User: What surface does this nanobody cover on its target, bacterial peptide deformylase?
Target: MMPLSYFGSEVLRQPAQPVIKVSAEIKKLIEEMFETNKAANGVGLAAPQVGVGKRVVIIDLSHTGIEPFALVNPILIRGRGSAEDSEGCLSLPGIFLPVPRFEKISVRARDEKGRSIVIDAEGFLARVIQHELDHLDGKLFIDRVEDKEAVERELLALKDRLAQIALTGKWEQDDE
Starting nanobody: EVQLVESGGGLVQAGGSLRLSCVASGIDDDLYMMAWYRQPPGNERDWVATITPYSPNYADSVKGRFTVSRDNAKNTLYLQMNSLEPEDTATYYCWDDFDEIWGQGTLVTVSS

A model of the two together, with the target as the first chain:
């Protein structure tokens, strides 16, 4: 299990580097990311959120019947439609704001075994995948929110929550 | 069969510019990731830039000075390098994610 990187950390704003090979080290990272994400009750996690600047994300929507999976070097190859819905992020605890995303996407990636795959996704799965891919480009969901004053207010409140986490080691129960 | 061939390296004075090319033969699909890496003498390969269909990304050390671009009609990846510094001296490699292959490299030497 790995510590989360929170808003303000440099790694969250830097583009992640490609993974040249899905090595034993990358497979171990993926396993630890799944453990971290489960412990935090997340539905997805990107490697920068655990302090690792590599193009690796994981998705865990297992409560919907979808088997959890990893995407290595993912790229969005097609997006269609538009829908706006609320998003939050483990790295910005307590913030939930409306974000426009493609309704349907296709993503090319490698799986945790290094195999080339293409995933077609829609709805909430598509939203989660797009959220995690942004992390690999140093982008956060708040970057896509139109109401910049709402973002500013939420970030001010986040400062207090992050101070509490640093002091106590735990987050208030919105997501647990 | 896919091959990557870099060219455009050479000797340049500090402050100068070079444009590197990487011709990808055997690929006609622009929906994959490509990257530039560089290997300074006696060191490991370092990431320089990545390009996807939607965006480029750069290492901090080159941001603002280097620009990666792609000409899909020619299957060619470019790296425009401006304001070159002696620390940019390296063999520059192109990499693609489609076949996970490297080119042979092209040497860039920046003299002070």
């Amino acid at each position: 299990m790995m510590p989360l990187s929170y808003f303000g950390s440099e790694v969250l704003r830097q583009p992640a580097q490609p993974v040249i090979k899905v090595s034993a080290e990358i497979k171990k990272l993926i396993e630890e990311m799944f453990e971290t994400n489960k412990a935090a009750n997340g539905v997805g996690l990107a490697a920068p959120q655990v302090g690792v600047g590599k193009r690796v994300v994981i998705i865990d929507l297992s409560h919907t019947g979808i088997e959890p999976f990893a995407l290595v070097n993912p790229i969005l190859i097609r997006g269609r439609g538009s829908a706006e819905d609320s998003e939050g992020c483990l790295s910005l605890p307590g913030i939930f704001l409306p974000v426009p995303r493609f309704e349907k996407i296709s993503v090319r990636a490698r799986d945790e075994k290094g195999r080339s795959i293409v995933i077609d996704a829609e709805g909430f799965l598509a939203r989660v995948i797009q959220h995690e891919l942004d992390h690999l480009d140093g982008k956060l969901f708040i970057d896509r929110v139109e109401d910049k004053e709402a973002v500013e207010r939420e970030l001010l409140a986040l400062k207090d929550r992050l101070a509490q986490i640093a002091l106590t080691g735990k987050w208030e129960q919105d997501d647990e | 069969e896919v091959q990557l061939v870099e060219s455009g390296g050479g000797l340049v004075q500090a402050g100068g510019s070079l444009r590197l090319s990487c011709v990808a033969s055997g690929i006609d699909d622009d929906l994959y990731m490509m990257a530039w890496y560089r290997q300074p003498p006696g060191n490991e390969r370092d990431w320089v830039a990545t390009i996807t269909p939607y965006s480029p990304n750069y290492a901090d050390s080159v941001k603002g000075r280097f620009t990666v671009s792609r000409d899909n009609a020619k299957n060619t990846l470019y790296l425009q390098m401006n304001s070159l510094e002696p620390e940019d001296t390296a063999t520059y490699y192109c990499w693609d994610d489609f076949d996970e292959i490297w080119g042979q490299g092209t040497l860039v030497t920046v003299s002070s």

Advisor: It covers a hydrophobic stretch around target Pro18 and Ile20 and a strand bearing Ile75, Leu76 and Ile77, bordered by the target's charged Arg108, Arg110 and Asp137. All three CDR loops and part of the framework take part. Numbering is sequential along each chain, not an antibody scheme. The structures and every shift in binding are computed, not measured.

User: What does Leu31→Val/Thr50→Ile/Glu100→Asp do to the nanobody?

Advisor: Predicted affinity falls sharply against the starting design, our reference. There, binder Leu31 rests on target Ile77, binder Thr50 grazes target Pro18, and binder Glu100 forms a salt bridge with target Arg110. Shorter side chains at 31 and 100 might not reach, but the variant has no reliable pose to check.

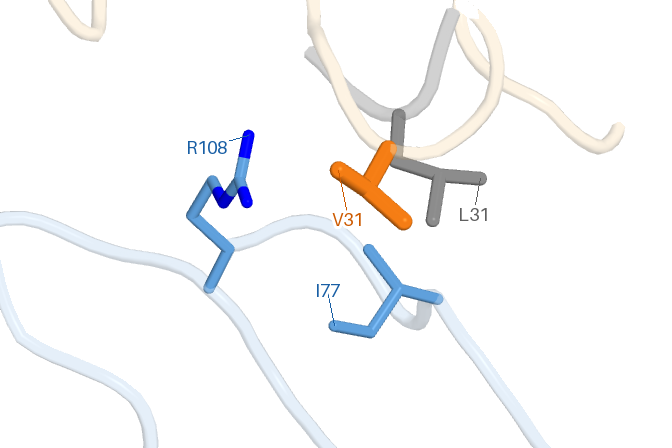
Leu31→Val beside target Ile77 and Arg108, with the old side chain gray, the new one orange and target residues blue. In every panel, a dashed line is a polar contact in that particular model; a bond that most other predictions lack is treated as absent in the text.

User: And Met33→Val/Ala35→Gly/Pro53→Glu/Phe98→Trp?

Advisor: This brings a large fall in predicted affinity. In the reference, binder Met33 lies against target Pro18, Arg55 and Asn73, and binder Pro53 against target Ile75. A charge beside that isoleucine could be costly, but the variant cannot be placed with confidence, so the cause stays open.

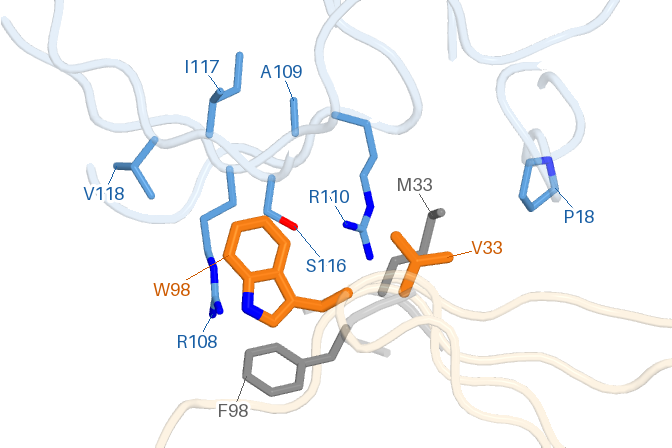
Phe98→Trp and Met33→Val, with target residues including Pro18, Arg108 and Arg110.

User: What about Leu31→Asp/Tyr32→Asp/Tyr54→Phe?

Advisor: Predicted affinity rises, and this variant becomes the reference. Binder Tyr32 only brushes target Ile75 and Arg108, whereas Asp32 makes a salt bridge with that arginine. Binder Asp31 keeps the contact with target Ile77 and the backbone hydrogen bond to Arg108, while binder Phe54 stays on target Leu76 and Ile77. The new charge pair is a plausible reason, though no swap is isolated.

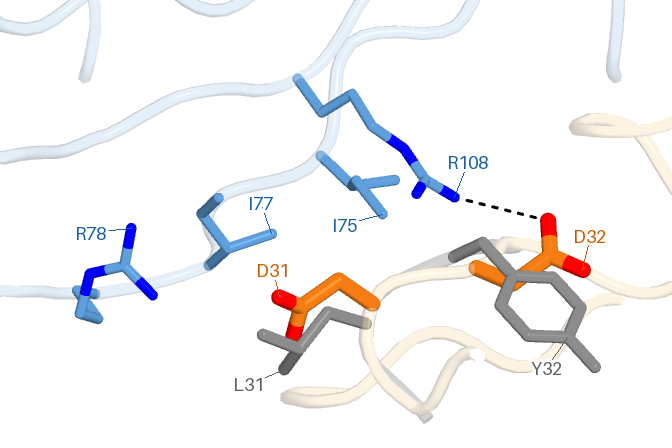
Leu31→Asp and Tyr32→Asp near target Ile75, Ile77 and Arg108.

User: How does Asp29→Ala/Asp31→Gly/Met33→Phe/Phe98→Ala fare?

Advisor: Its predicted affinity falls steeply. Binder Ala29 loses a salt bridge to target Arg108, and binder Ala98 no longer leans on that arginine. Binder Gly31 gives up its backbone bond and, along with Phe54, its contact with target Ile77. Binder Phe33 keeps methionine's partners, so the damage probably lies in those combined losses.

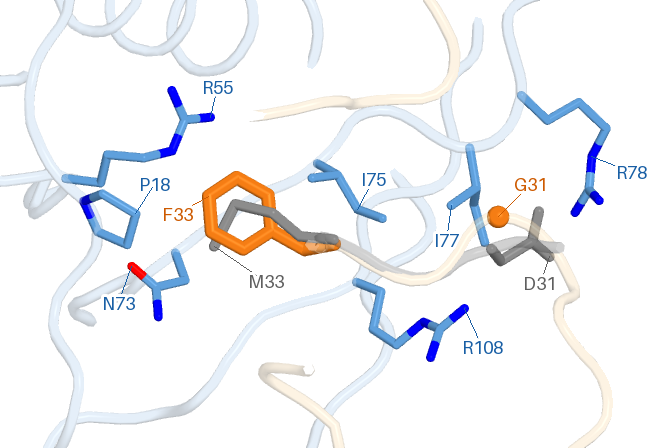
Met33→Phe and Asp31→Gly, with target Pro18, Asn73, Ile77 and Arg108.

User: What follows from Asp29→Asn/Asn57→Thr/Glu100→Ile?

Advisor: A large fall in predicted affinity. Binder positions 29 and 100 lose their salt bridges to target Arg108 and Arg110. Binder Thr57 still touches target Pro15 but lacks asparagine's hydrogen bond to target Asp137. The remaining packing apparently cannot replace these polar links.

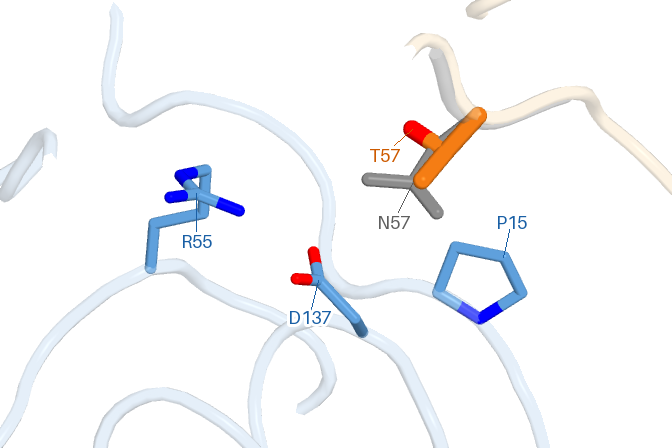
Asn57→Thr among target Pro15, Arg55 and Asp137.

User: And Thr50→Val/Phe54→Tyr/Asn57→Gln/Phe98→Ile?

Advisor: Predicted affinity falls. Binder Val50 settles onto target Pro18, binder Tyr54 adds hydrogen bonds to the backbone of target Ile77 and Arg78, and binder Ile98 keeps phenylalanine's contacts. However, the longer binder Gln57 touches target Asp137 without hydrogen bonding, which may outweigh those gains.

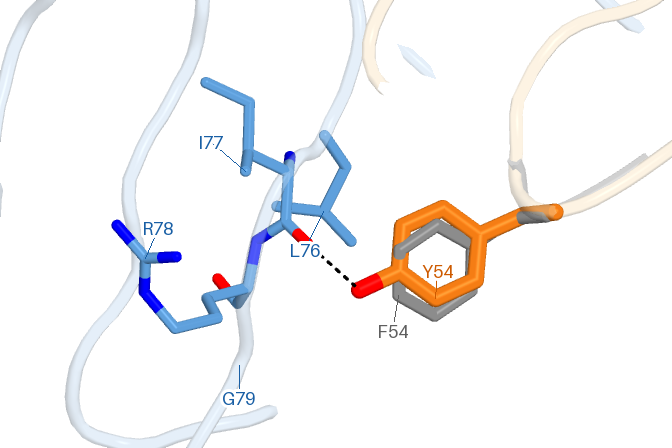
Phe54→Tyr alongside target Leu76, Ile77, Arg78 and Gly79.

User: What happens with Asp31→Trp/Asn57→Tyr/Glu100→Asp?

Advisor: Predicted affinity falls far below the reference, and no trustworthy pose emerges. Bulky rings replace the small binder residues that meet target Ile77 and Asp137, while the acid facing target Arg110 shortens. Crowding is possible, but that is conjecture.

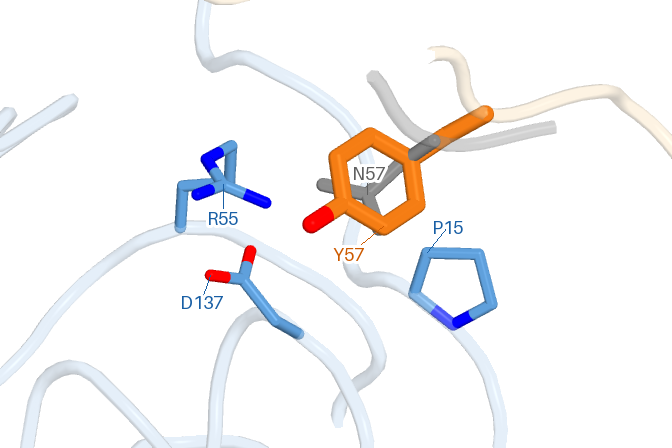
Asn57→Tyr with target Pro15, Arg55 and Asp137.

User: How about Asp32→Leu/Pro53→Leu/Phe54→Arg?

Advisor: Here predicted affinity falls. Binder Leu32 trades the salt bridge for packing against target Ile75 and Arg108. Binder Leu53 reaches target Ile77, but binder Arg54 and Asp31 both leave it, and Asp31 also loses its backbone bond. The new hydrophobic contacts seem to come at their neighbours' expense.

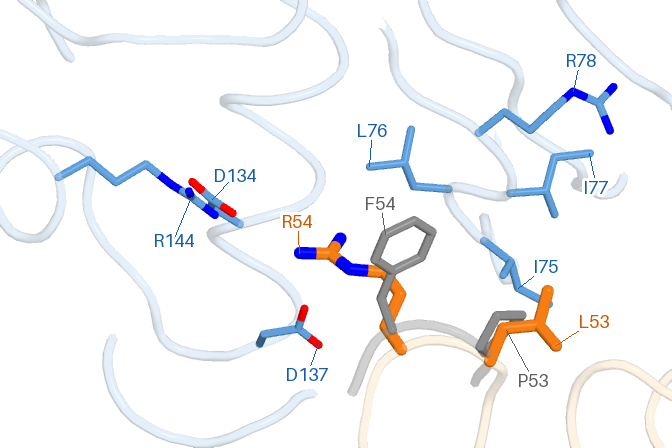
Phe54→Arg and Pro53→Leu near target Ile75, Leu76 and Ile77.

User: What does Asp29→Ile/Met33→Leu/Phe98→Tyr/Asp99→Ala give?

Advisor: A rise in predicted affinity, making this the reference. The contacts do not explain it. Binder Ile29 loses the salt bridge to target Arg108, and binder Leu33 retains only target Asn73 and Ile75. Binder Tyr98 keeps the backbone bond to target Arg110 but leaves Arg108, and binder position 99 has no stable partner before or after. The bridge from position 29 is evidently dispensable in this combination.

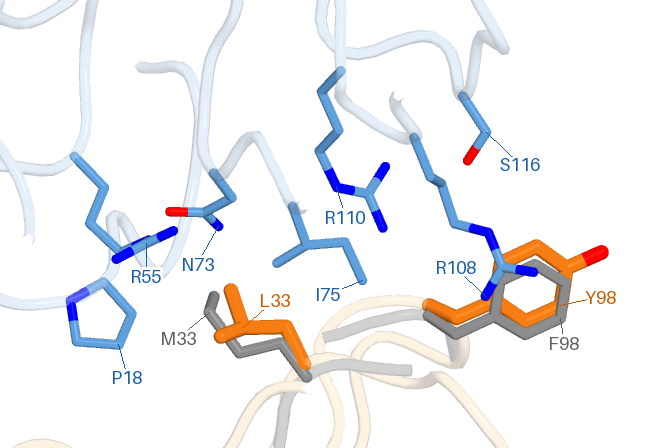
Met33→Leu and Phe98→Tyr, with target Asn73, Ile75, Arg110 and Ser116.

User: And Pro53→Ile/Asp97→Thr/Glu100→Asp?

Advisor: Predicted affinity falls heavily. Binder Asp97 hydrogen bonds to target Asn73 and holds target Arg110 through both a salt bridge and a backbone bond, whereas Thr97 merely skims them. Binder Asp100 loses its bridge too, and binder Ile53 shifts from target Ile75 to Ile77. Stripping both acidic partners from the arginine is the likeliest cost.

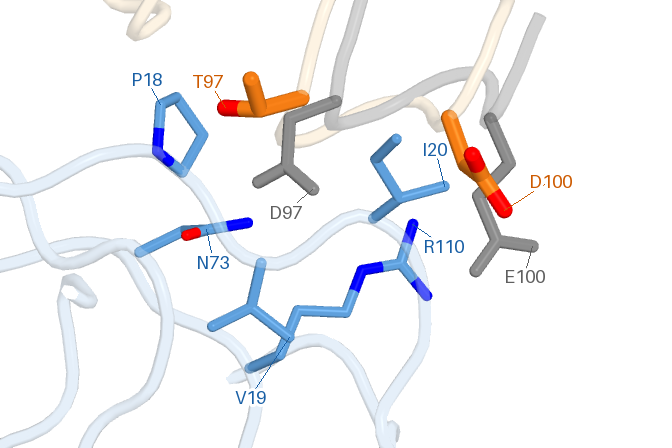
Asp97→Thr and Glu100→Asp around target Ile20, Asn73 and Arg110.

User: What about Ala35→Ile/Ser55→Thr/Asn57→Tyr/Tyr98→Gly?

Advisor: The fall in predicted affinity is large. In the reference, binder Ser55 and Asn57 both hydrogen bond to target Asp137, and binder Tyr98 makes a backbone bond with target Arg110. The swaps could disturb both sites, with glycine loosening CDR3, but the pose is too uncertain to tell.

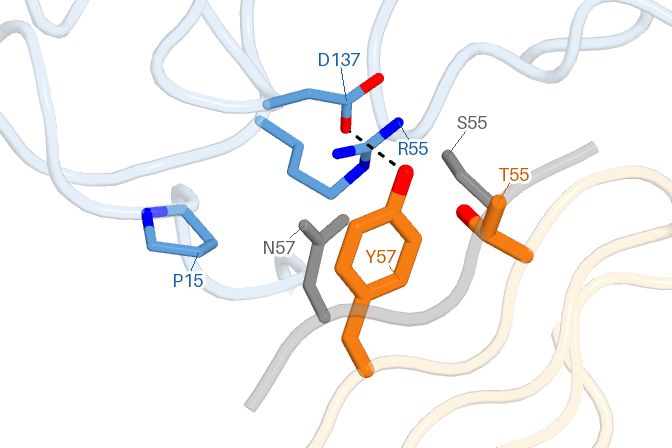
Asn57→Tyr and Ser55→Thr beside target Pro15, Arg55 and Asp137.

User: How does Asp30→Glu/Ser55→Thr/Pro56→Lys do?

Advisor: Predicted affinity rises, and these swaps join the reference. Binder positions 30 and 56 make no lasting target contact before or after, and binder Thr55 rests against target Asp137 instead of hydrogen bonding. Elsewhere, binder Phe54 gains target Arg78 and binder Tyr98 gains target Ser116, while binder Pro53 leaves target Ile75. The benefit may be indirect, through loop shape.

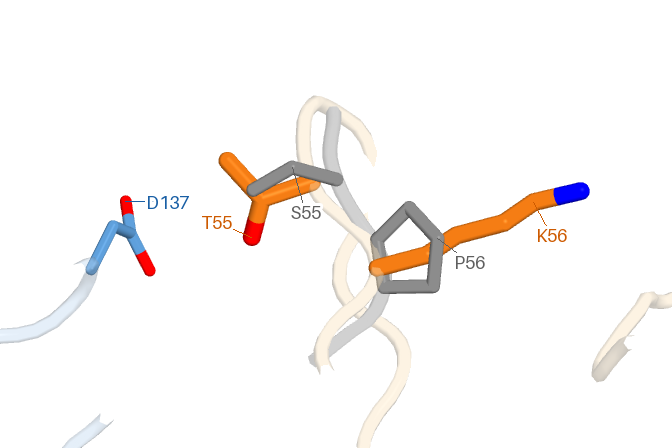
Ser55→Thr and Pro56→Lys with target Asp137.

User: And Asp31→Leu/Leu33→Met/Asn57→Ile?

Advisor: Predicted affinity falls a long way. Binder Ile57 sets a nonpolar side chain against target Asp137, losing the hydrogen bond, and binder Thr55 slips off that residue. Binder Leu31 and Pro53 lose target Ile77, although binder Met33 regains target Pro18. Covering a carboxylate without offering it a donor is a likely penalty.

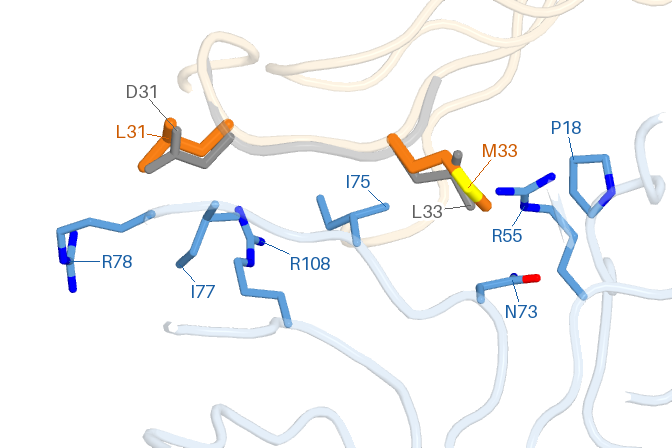
Leu33→Met and Asp31→Leu, with target Pro18, Ile75, Ile77 and Arg108.

User: What comes of Asp31→Leu/Tyr98→Gln/Glu100→Asp?

Advisor: Predicted affinity holds about level, so the reference stays. This time binder Leu31 keeps aspartate's contacts. Binder Gln98 retains the backbone bond but leaves target Ser116, and binder Asp100 loses its bridge to target Arg110. Binder Leu33 gains target Pro18 and Arg55, perhaps compensating. Shortening binder Glu100 can therefore be tolerated, and cannot simply be blamed for the earlier falls.

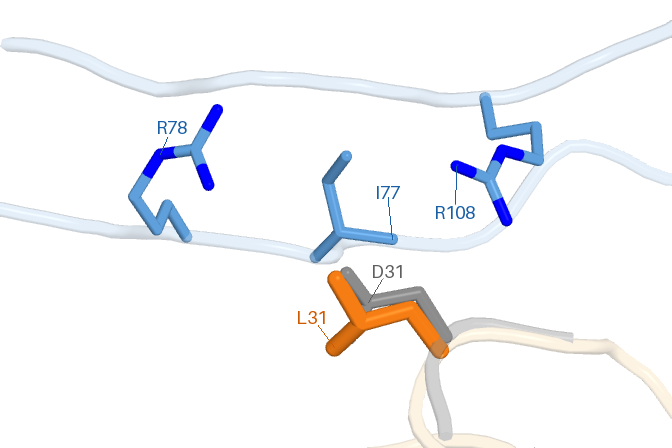
Asp31→Leu next to target Ile77, Arg78 and Arg108.

User: How about Asp31→Lys/Thr52→Ile/Phe54→Tyr/Glu100→Thr?

Advisor: That variant's predicted affinity falls. Binder Lys31 loses target Ile77 and brings positive charge toward target Arg108. Where binder Phe54 spans target Leu76, Ile77, Arg78 and Phe102, Tyr54 keeps only Leu76. Binder Ile52 stays on target Ile75, and binder Thr100 exchanges the salt bridge with target Arg110 for a hydrogen bond. Thinner packing and poorer charge matching may both contribute.

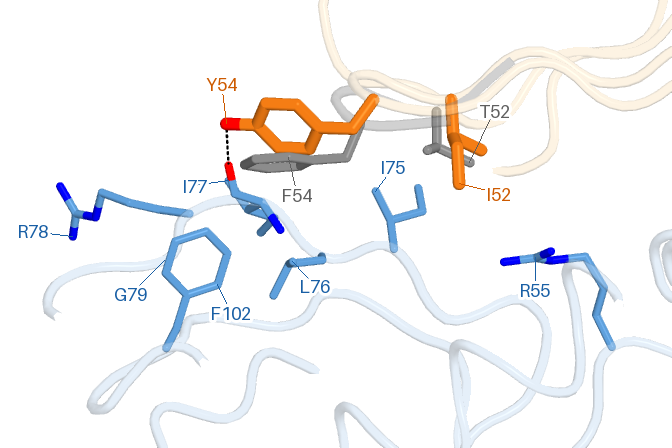
Phe54→Tyr and Thr52→Ile near target Ile75, Leu76, Ile77 and Phe102.

User: And Leu33→Thr/Thr52→Tyr/Asp97→Tyr?

Advisor: Predicted affinity falls sharply, with no dependable pose. In the reference, binder Leu33 and Thr52 meet target Ile75, while binder Asp97 links target Asn73 and Arg110. Tyrosine cannot supply that aspartate's charge, and the added rings may not fit, though neither explanation is established.

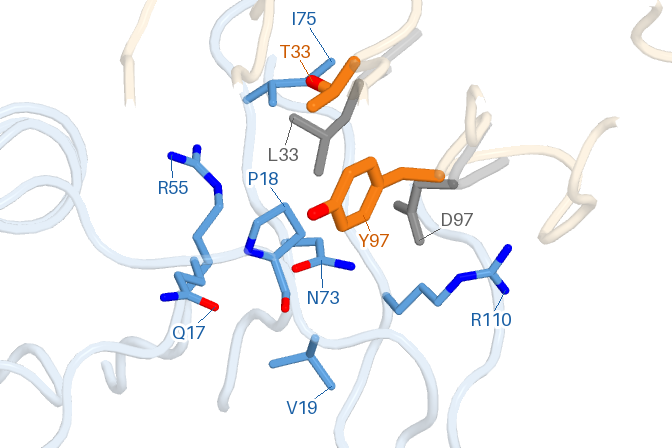
Asp97→Tyr and Leu33→Thr laid onto the reference's pose, with target Asn73, Ile75 and Arg110.

User: Which design comes out best, and what does this target want?

Advisor: The best carries Asp29→Ile/Asp30→Glu/Leu31→Asp/Tyr32→Asp/Met33→Leu/Tyr54→Phe/Ser55→Thr/Pro56→Lys/Phe98→Tyr/Asp99→Ala. Its predicted affinity is far above the start's, with a confidently modelled interface.

Its sequence: EVQLVESGGGLVQAGGSLRLSCVASGIDIEDDLMAWYRQPPGNERDWVATITPFTKNYADSVKGRFTVSRDNAKNTLYLQMNSLEPEDTATYYCWDDYAEIWGQGTLVTVSS

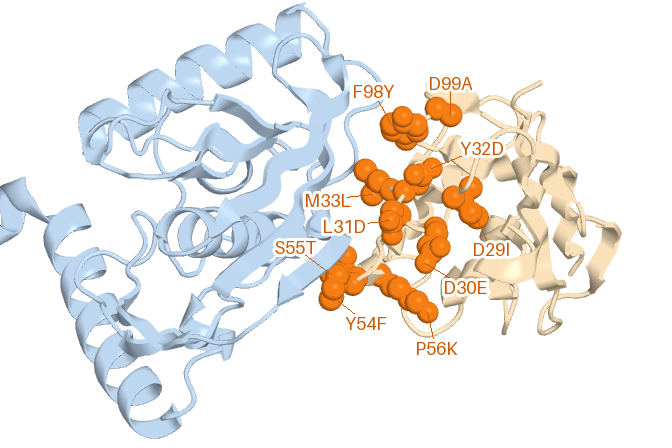
The whole final complex, with the target pale blue, the binder pale orange and side chains that differ from the start as orange spheres.

Because the swaps come in groups, single-position lessons are inferences. The predictions favor acids facing the target's arginines: binder Asp32 at target Arg108, and binder Asp97 at target Arg110, supported by the more negotiable binder Glu100. They also favor binder Asn57 as a hydrogen bond donor to target Asp137.

For packing, they favor binder Leu33, Thr52, Pro53 and Phe54 along the target's Ile75 strand. Binder Tyr37, Trp47, Trp95 and Trp102 cover the target from Pro15 to Ile20, though no variant tests them.

They disfavor replacing binder Asn57 or Asp97, since predicted affinity falls in every variant that does so. More tentatively, they argue against positive charge at binder positions 31 and 54, and against shrinking binder position 98 to alanine or glycine.